The target is a putative NAD(P)H nitroreductase from Betaproteobacteria.

Target sequence: MDAMTLLLSRASVGPKHLVEPGPDESQLRQMLEAALHAPDHGELVPYRFKVVSGESRRAMSRLFGEAARRAGKDAAGVALDEERALLPPVTVAVVARLDLGHPQVPAHEQWVAVGGALTNFLNAAHALGFGGKMLSGAKVRDPGLVAAFCEPGETLVGWIALGTPARAGKPRPARSGAALALTAWQPPEADSPAAR

Starting minibinder: LQEAFDALEEYLQNYENQQKAIRVIRELLEERAGEFSPKQVHFLKQILQDLEAGEADGAIDYAEDKLEEAALLWAYLQAQ

This is the structural model for those sequences.
């Protein structure tokens, strides 16, 4: 598969459709190597990938259930969240480690590096024949999950579910207005609201 | 039924559509629950909980196993 086809064909595969085998340690290291190639001003590596597999998935399942309970889900919703956590054979927690006091690299550039890294990680997973999906939602703000996955000062970005895809991902069609995301820059004129 | 689910899955990818679905489901459960079977009520409650938690992907996965209920929800969303 050529590189352009790879980038254009990657689509999320939900955890329900991710089965064994998950990526092994060598394959996860290749995904990390791809992530490290994302643009990263100062080479700060402002992120960590934390692998949850095997028996650790049960601990994560319990934590997801506790988070669901704190979010106000009923007993059936809690049980469903616990079950969902166990569906993918591998889950990778994505944590941001920003240096907010950095003398040259502002926080927004560090977030760009985090976004680039997780995207490259997913594309590398696709290149290796795995399905994946970035998961987030209210769980990334849950105090129990934050405490479980983050050191002080770190931000829980979410999780990447990974496995062998039991079905192909479904590419999303382009949104209307997506053409506005690429335009010719026009210099501001004096007294225009955009120049202010 | 599969076509209705596929449409619902596509619809729920968008944040504004998720918010509209929340409002529709809340109204159905609060004002019209008597028009639904217990199975349909349980489905709507599960979808709502997932959407309110910002977990549309969970709602979609749940709906995929419940094609009749998914089609019902899709019909109400289309009526908006």
């Amino acid at each position: 598969m050529d590189a352009m086809t790879l980038l254009l064909s990657r689509a999320s595969v939900g955890p329900k459709h991710l089965v064994e085998p998950g990526p092994d340690e060598s394959q996860l290291r290749q995904m990390l190597e791809a992530a490290l190639h994302a643009p990263d001003h100062g080479e700060l590596v402002p992120y960590r990938f934390k692998v949850v597999s095997g028996e650790s998935r049960r601990a994560m399942s319990r934590l997801f259930g506790e988070a669901a309970r704190r979010a106000g889900k009923d007993a059936a919703g809690v049980a469903l969240d616990e079950e969902r956590a166990l569906l993918p054979p591998v889950t990778v927690a994505v944590v941001a480690r920003l240096d907010l006091g950095h003398p040259q690299v502002p926080a927004h550039e560090q977030w760009v590096a985090v976004g680039g890294a997780l995207t490259n990680f997913l594309n590398a997973a696709h290149a290796l024949g795995f399905g994946g999906k970035m998961l987030s939602g209210a769980k990334v703000r849950d105090p129990g999950l934050v405490a479980a996955f983050c050191e002080p000062g770190e931000t829980l970005v979410g999780w990447i579910a990974l496995g062998t895809p039991a079905r192909a991902g479904k590419p999303r069609p382009a949104r209307s207005g997506a053409a506005l995301a690429l335009t010719a820059w026009q210099p501001p004129e004096a007294d225009s609201p955009a120049a202010r | 039924l599969q076509e209705a689910f596929d449409a619902l899955e596509e619809y729920l990818q968008n944040y504004e559509n998720q918010q509209k679905a929340i409002r529709v489901i809340r109204e159905l459960l609060e004002e019209r629950a008597g028009e639904f079977s217990p199975k349909q009520v349980h489905f709507l409650k599960q979808i709502l909980q997932d959407l309110e938690a910002g977990e549309a992907d969970g709602a979609i996965d749940y709906a995929e196993d419940k094609l009749e209920e998914a089609a019902l929800l899709w019909a109400y969303l289309q009526a908006q």

All structures and binding changes here are computed predictions, not laboratory measurements.

Binder Ala53 shares a backbone hydrogen bond with target Ala138, and loop residue Gly54 grazes target Gly137. Do Ala53→Asp and Gly54→Val make the modelled association less stable?

Prediction: Yes, far less stable, so the parent sequence stays. No reliable binding arrangement emerges, perhaps because this close backbone approach cannot fit larger side chains.

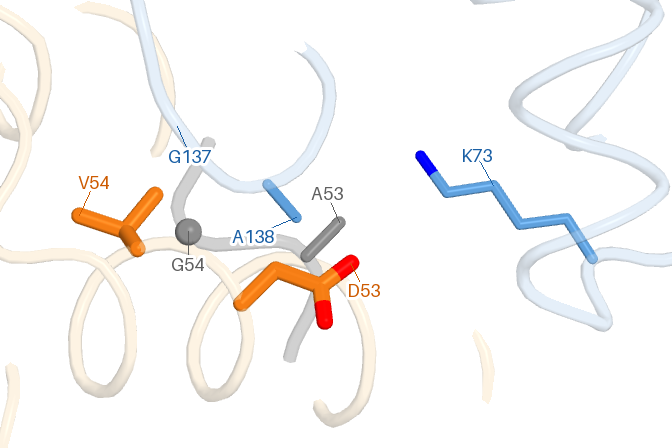
Ala53→Asp and Gly54→Val near target Lys73, Gly137 and Ala138, with old side chains gray, new ones orange and target residues blue. The close-ups each come from a single predicted structure, whose polar contacts are dashed; the description keeps to bonds found in a majority of the models.

Binder Gln49 touches target Lys73 and Asp74, while Glu64 salt-bridges target Lys16 and Arg167 and hydrogen-bonds to His17. Do Gln49→Trp and Glu64→Leu make a better predicted binder?

Prediction: No, a worse one. Trp49 rests against target Lys73 and Asp74, and Leu64 against target Lys16. Packing seems a poor replacement for the polar bonds.

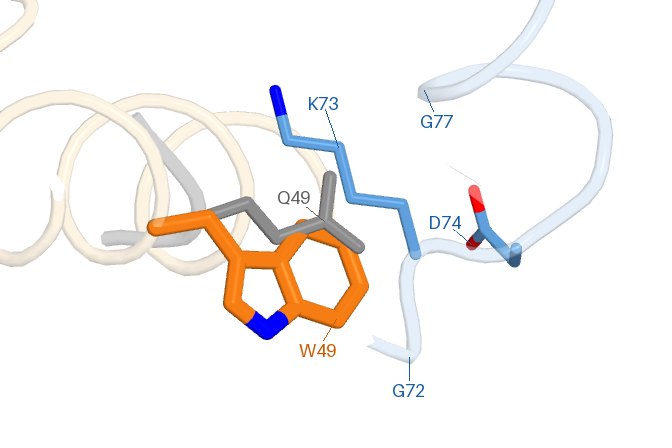
Gln49→Trp near target Lys73 and Asp74.

Binder Glu9 pairs with target Arg167 and Lys170, Gly54 grazes target Gly137, and Glu55 pairs with target Lys73 and Lys139. Should we worry about Glu9→Leu, Gly54→Thr and Glu55→Asp?

Prediction: Yes, binding is expected to worsen. The binder shifts, Leu9 loses contact, Thr54 hardly engages, and Asp55 switches to target Arg84. Lost salt bridges may contribute.

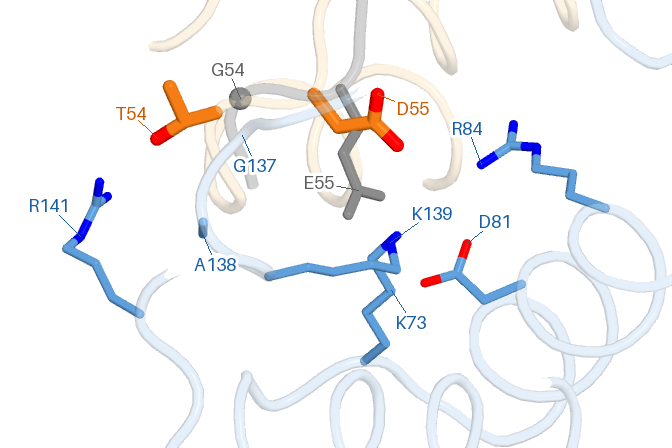
Glu55→Asp and Gly54→Thr near target Lys73, Arg84 and Lys139.

The backbones of binder Ala53 and Gly58 hydrogen-bond to target Ala138 and Arg84, and Glu55 bridges target lysines. Is predicted binding preserved, improved or reduced following Ala53→Ser, Glu55→Phe and Gly58→Pro?

Prediction: Greatly reduced. This mutant cannot be placed with confidence. Proline may distort helix 4, compounding the loss of charge at 55.

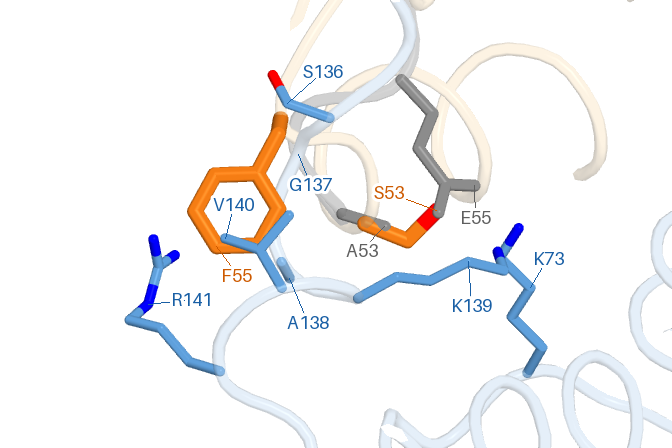
Glu55→Phe and Ala53→Ser, overlaid on the parent's pose, near target Lys73, Ala138 and Lys139.

Binder Glu10 lies against target Pro173, and Gln46 skims target Asp74, Ala76, Gly77 and Leu80. Do Glu10→Gly and Gln46→His destabilize the modelled complex?

Prediction: Yes, it becomes less stable. His46 meets target Leu80, but Gly10 loses contact and may loosen helix 1.

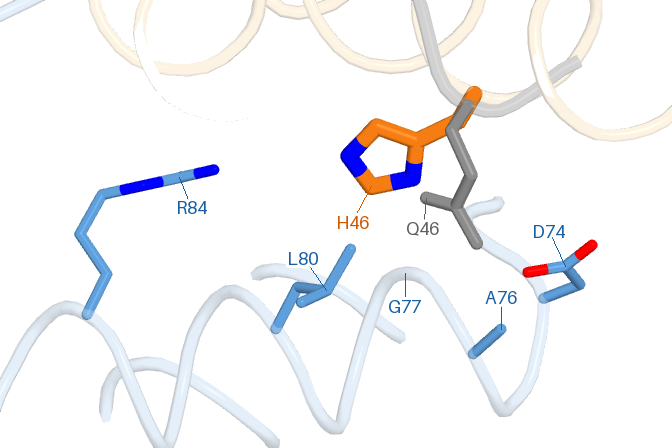
Gln46→His near target Asp74, Ala76 and Leu80.

Binder Gly58 meets target Arg84 through its backbone, while Glu27 and Trp74 make no lasting contact. Do Glu27→Arg, Gly58→Phe and Trp74→Phe make a better predicted binder?

Prediction: Yes, and this mutant becomes the parent sequence. Phe58 keeps the hydrogen bond and lays its ring against target Arg84. That added packing is a plausible cause, though the other substitutions may contribute.

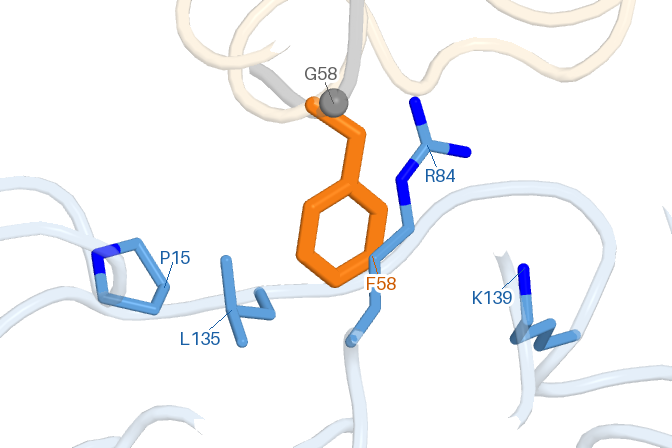
Gly58→Phe near target Arg84 and Leu135.

Binder Gln13 touches target Arg172, Gly54 grazes target Gly137, and Glu64 holds target Lys16, His17 and Arg167. Are Gln13→Asp, Gly54→Thr and Glu64→Trp cause for concern?

Prediction: Yes, expected binding is far weaker. Thr54 hydrogen-bonds to target Ala138's backbone, but Asp13 only skims target Pro173, and Trp64 simply leans on target His17. Losing Glu64's charge probably matters.

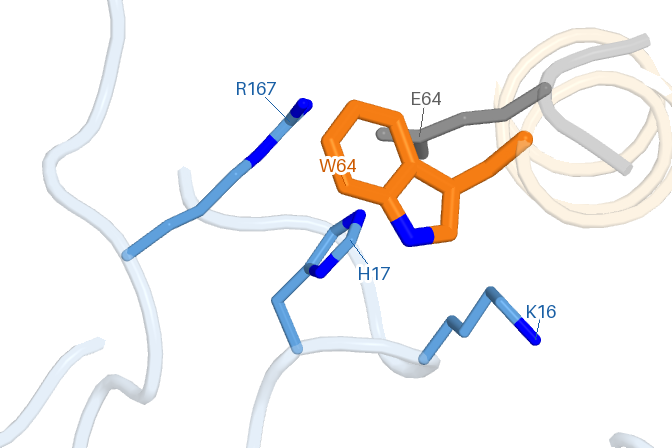
Glu64→Trp near target Lys16, His17 and Arg167.

Binder Glu9 pairs with target Lys170, and Glu64 with target Lys16 and Arg167. Is predicted binding preserved, improved or reduced following Glu9→Leu and Glu64→Pro?

Prediction: Sharply reduced. Neither new residue makes much contact, and binder Asp65 also loses its bridge to target Lys16, suggesting that proline disturbs helix 4.

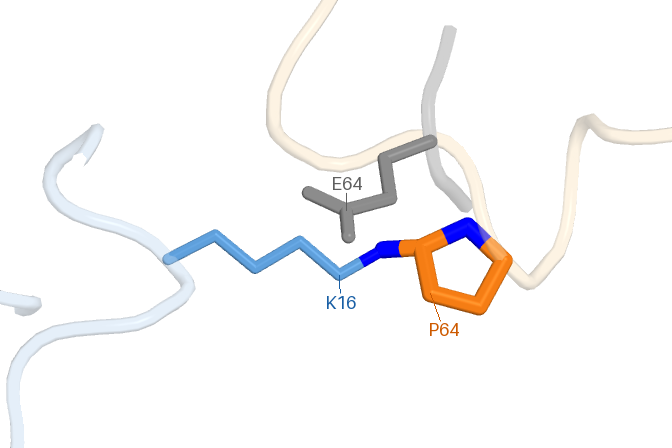
Glu64→Pro near target Lys16, with the parent overlaid on the new pose.

Binder Asp57 salt-bridges target Lys133, and Asp61 touches target Lys16. Do Asp57→Glu and Asp61→Met make the modelled association less stable?

Prediction: No, stability is about the same, and the parent sequence stays. Glu57 keeps the bridge and reaches target Pro15 and Leu135, while Met61 meets target Pro15 and Arg84. Losses elsewhere, including Glu64's bridge to target Lys16, may cancel these gains.

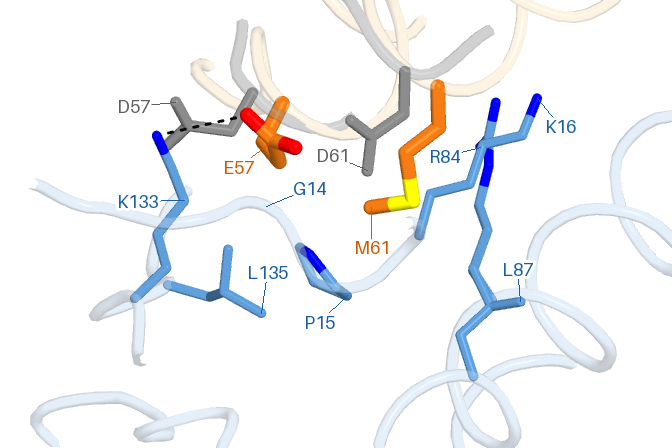
Asp57→Glu and Asp61→Met near target Pro15, Lys16 and Lys133.

Binder Gln49 now only grazes target Lys73, Tyr62 rests on target Leu80, and Asp65 pairs with target Lys16. Do Gln49→Leu, Tyr62→Phe and Asp65→Glu make a better predicted binder?

Prediction: No, a worse one. Leu49 makes no lasting contact, but Phe62 and Glu65 keep their partners, so the contacts offer little explanation.

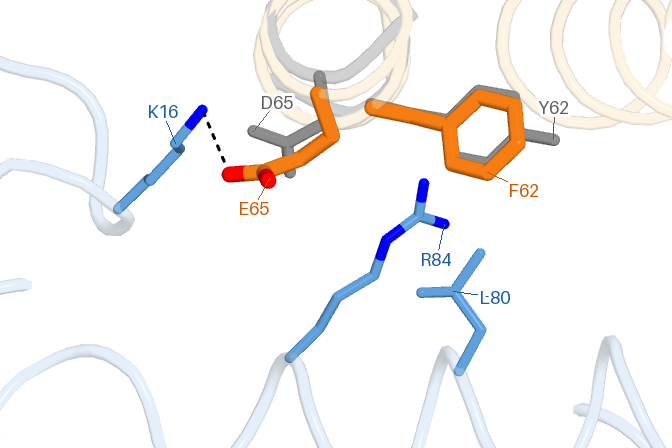
Tyr62→Phe and Asp65→Glu near target Leu80 and Lys16.

Binder Glu10 engages target Arg172 and Pro173, Glu55 pairs with target Lys139, and Tyr62 touches target Leu80. Should Glu10→Asp, Glu55→Asp and Tyr62→Lys worry us?

Prediction: Yes, computed binding weakens, although Asp55 and Lys62 add bridges to target Lys73 and Asp81, respectively. The shorter Asp10 loses contact and binder Asp50 loses its bridge to target Arg84, which may outweigh them.

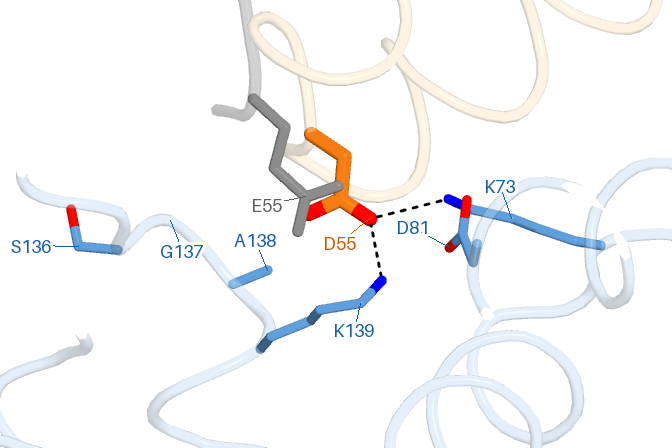
Glu55→Asp near target Lys73, Asp81 and Lys139.

Binder Gln46 rests on target Leu80, and Glu55 bridges target Lys139. Is predicted binding preserved, improved or reduced following Gln46→Leu and Glu55→Asp?

Prediction: Preserved, and the parent sequence is retained. Leu46 meets target Ala76, and Asp55 pairs with target Lys73 and Lys139. The shorter acid seems tolerable here.

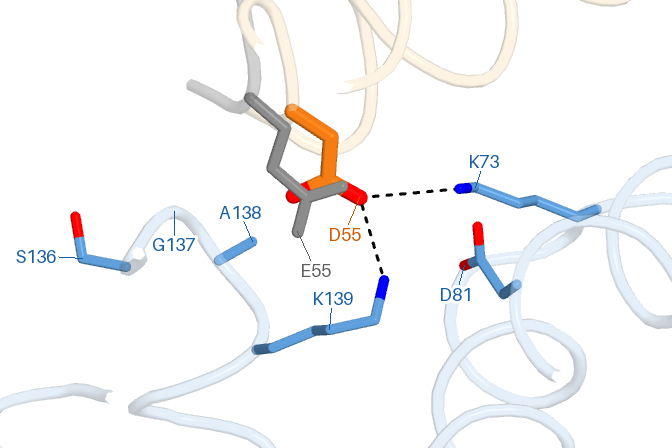
Glu55→Asp beside target Lys73, Asp81 and Lys139.

Starting from those same contacts with target Leu80 and Lys139, do Gln46→Asn and Glu55→Gln destabilize the modelled complex?

Prediction: Yes, it is less stable. Asn46 only skims target Gly77 and Leu80, and Gln55 hardly reaches target Lys139. Charge may matter more than length at 55, though Asn46 could share the blame.

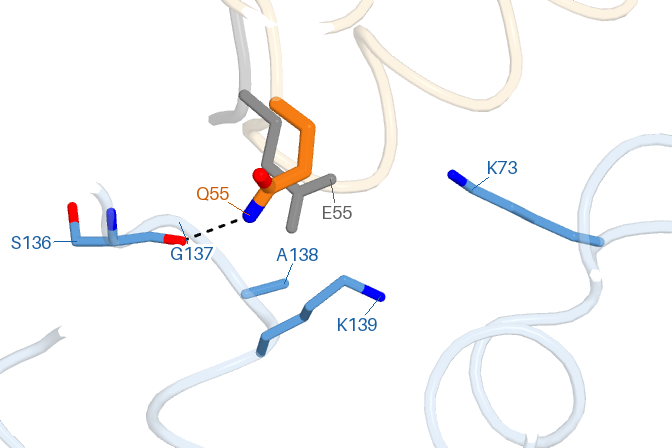
Glu55→Gln near target Lys73 and Lys139.

Binder Phe5 and Arg23, in helices 1 and 2, have no regular target partners. Do Phe5→Tyr and Arg23→Glu make a better predicted binder?

Prediction: Yes, and both enter the parent sequence. Neither new residue engages the target. Elsewhere, binder Gln49 gains a hydrogen bond to target Asp74 while other contacts fade, leaving the cause unclear.

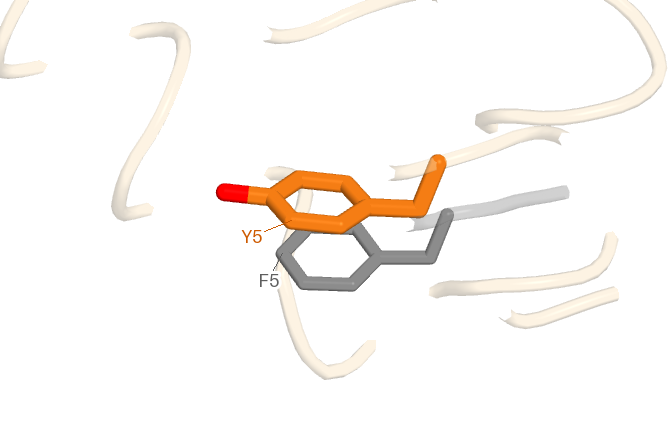
Phe5→Tyr, with no target residue close enough to draw.

Binder Leu1 makes no lasting contact, and His42 grazes target Ala76. Are Leu1→Met and His42→Asn reason to worry?

Prediction: No, they are expected to enhance binding, and both join the parent sequence. Their own contacts are unchanged, but binder Gln46 gains hydrogen bonds to target Asp74 and Gly77 and packing against Ala76. Helix 3 may sit more snugly.

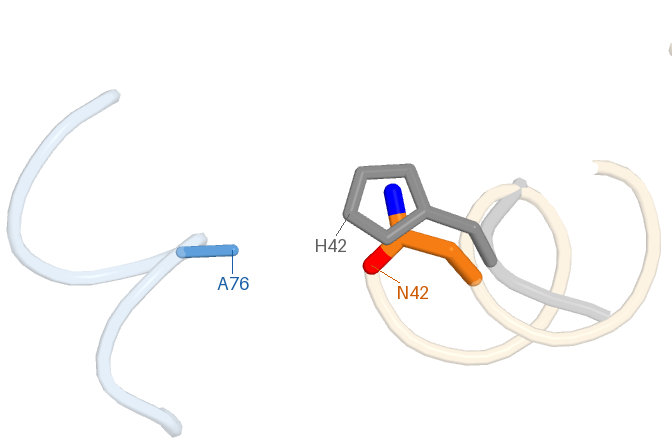
His42→Asn near target Ala76.

In this parent, binder Ala53 shares a backbone hydrogen bond with target Ala138, and Tyr62 rests on target Leu80. Is predicted binding preserved, improved or reduced following Ala53→Val and Tyr62→Lys?

Prediction: Greatly reduced. Val53 loses the bond, possibly through crowding. Lys62 still touches target Leu80 and bridges Asp81, but nearby target Lys73 may repel it.

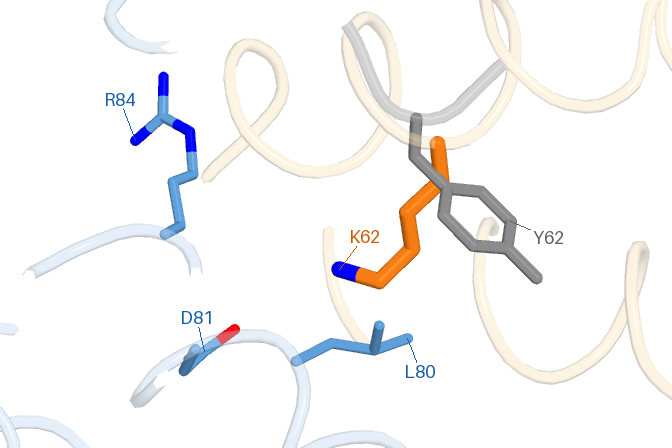
Tyr62→Lys near target Leu80, Asp81 and Arg84.

Binder Gln49 touches target Lys73 and hydrogen-bonds to Asp74, while Glu64 holds target Lys16, His17 and Arg167. Do Gln49→Glu and Glu64→Lys make the modelled association less stable?

Prediction: Yes, far less stable. The binder docks differently, with Glu49 bridging target Lys73 and Lys139 and Lys64 disengaged. The basic patch that suited Glu64 probably repels lysine.

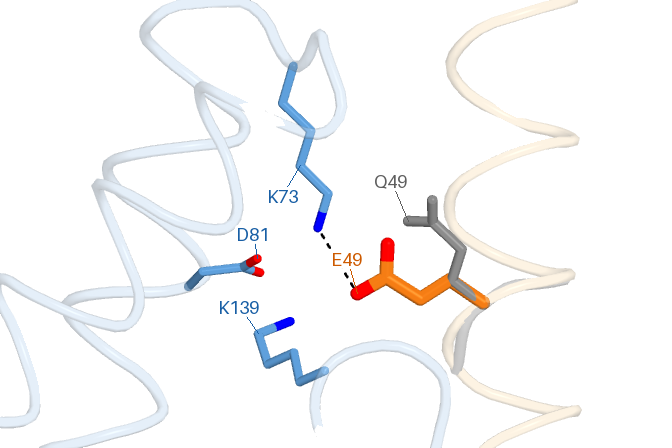
Gln49→Glu near target Lys73, Asp81 and Lys139, with the parent overlaid on the new pose.

Binder Asp50 bridges target Lys73 and Arg84, and Phe58 lies against target Arg84 and Leu135. Do Asp50→Asn and Phe58→Tyr make a better predicted binder?

Prediction: No, a worse one. Asn50 offers only a hydrogen bond to target Lys73. Tyr58 stays on target Arg84 but trades Leu135 for Asp81 and Lys139. Lost salt bridges, lost hydrophobic packing or both could be responsible.

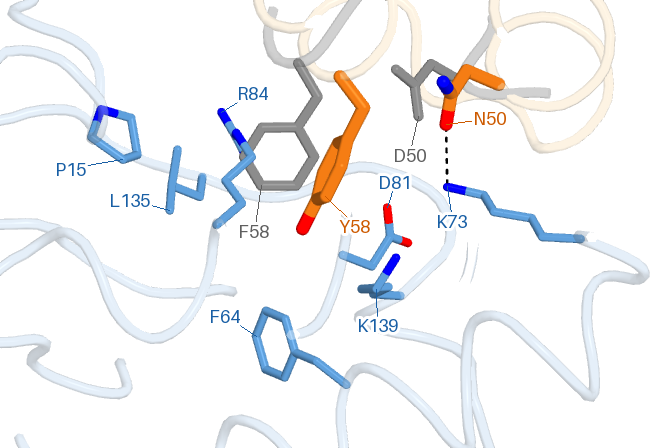
Phe58→Tyr and Asp50→Asn near target Lys73, Arg84 and Leu135.

The best design carries Leu1→Met, Phe5→Tyr, Arg23→Glu, Glu27→Arg, His42→Asn, Gly58→Phe and Trp74→Phe, and is predicted to bind far better than the starting minibinder.

Final sequence: MQEAYDALEEYLQNYENQQKAIEVIRRLLEERAGEFSPKQVNFLKQILQDLEAGEADFAIDYAEDKLEEAALLFAYLQAQ

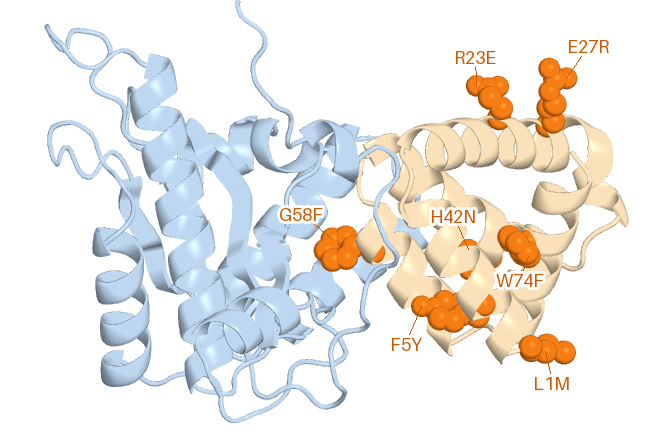
The final complex, with the target pale blue, the binder pale orange and substituted side chains as orange spheres.

Against this largely basic surface, the predictions favor acidic binder residues. Asp6, Glu9 and Glu10 face target Lys170 and Arg172; Asp50 and Glu55 face target Lys73, Arg84 and Lys139; Asp57 faces target Lys133; and Glu64 and Asp65 face the patch around target Lys16. Either acid appears acceptable at 55 and 57.

The favored design also places hydrogen-bonding Gln46 and Gln49 beside target Asp74, small Ala53 and Gly54 by the target backbone, and aromatic Phe58 and Tyr62 against target Arg84, Leu135 and Leu80. Substitutions outside the interface may help too.

The predictions disfavor mutants that replace Glu64, neutralize interface acids, shorten Glu10, enlarge 53 or 54, put lysine at 62 or introduce proline into helix 4. Because substitutions always come in groups, each single-position preference remains an inference.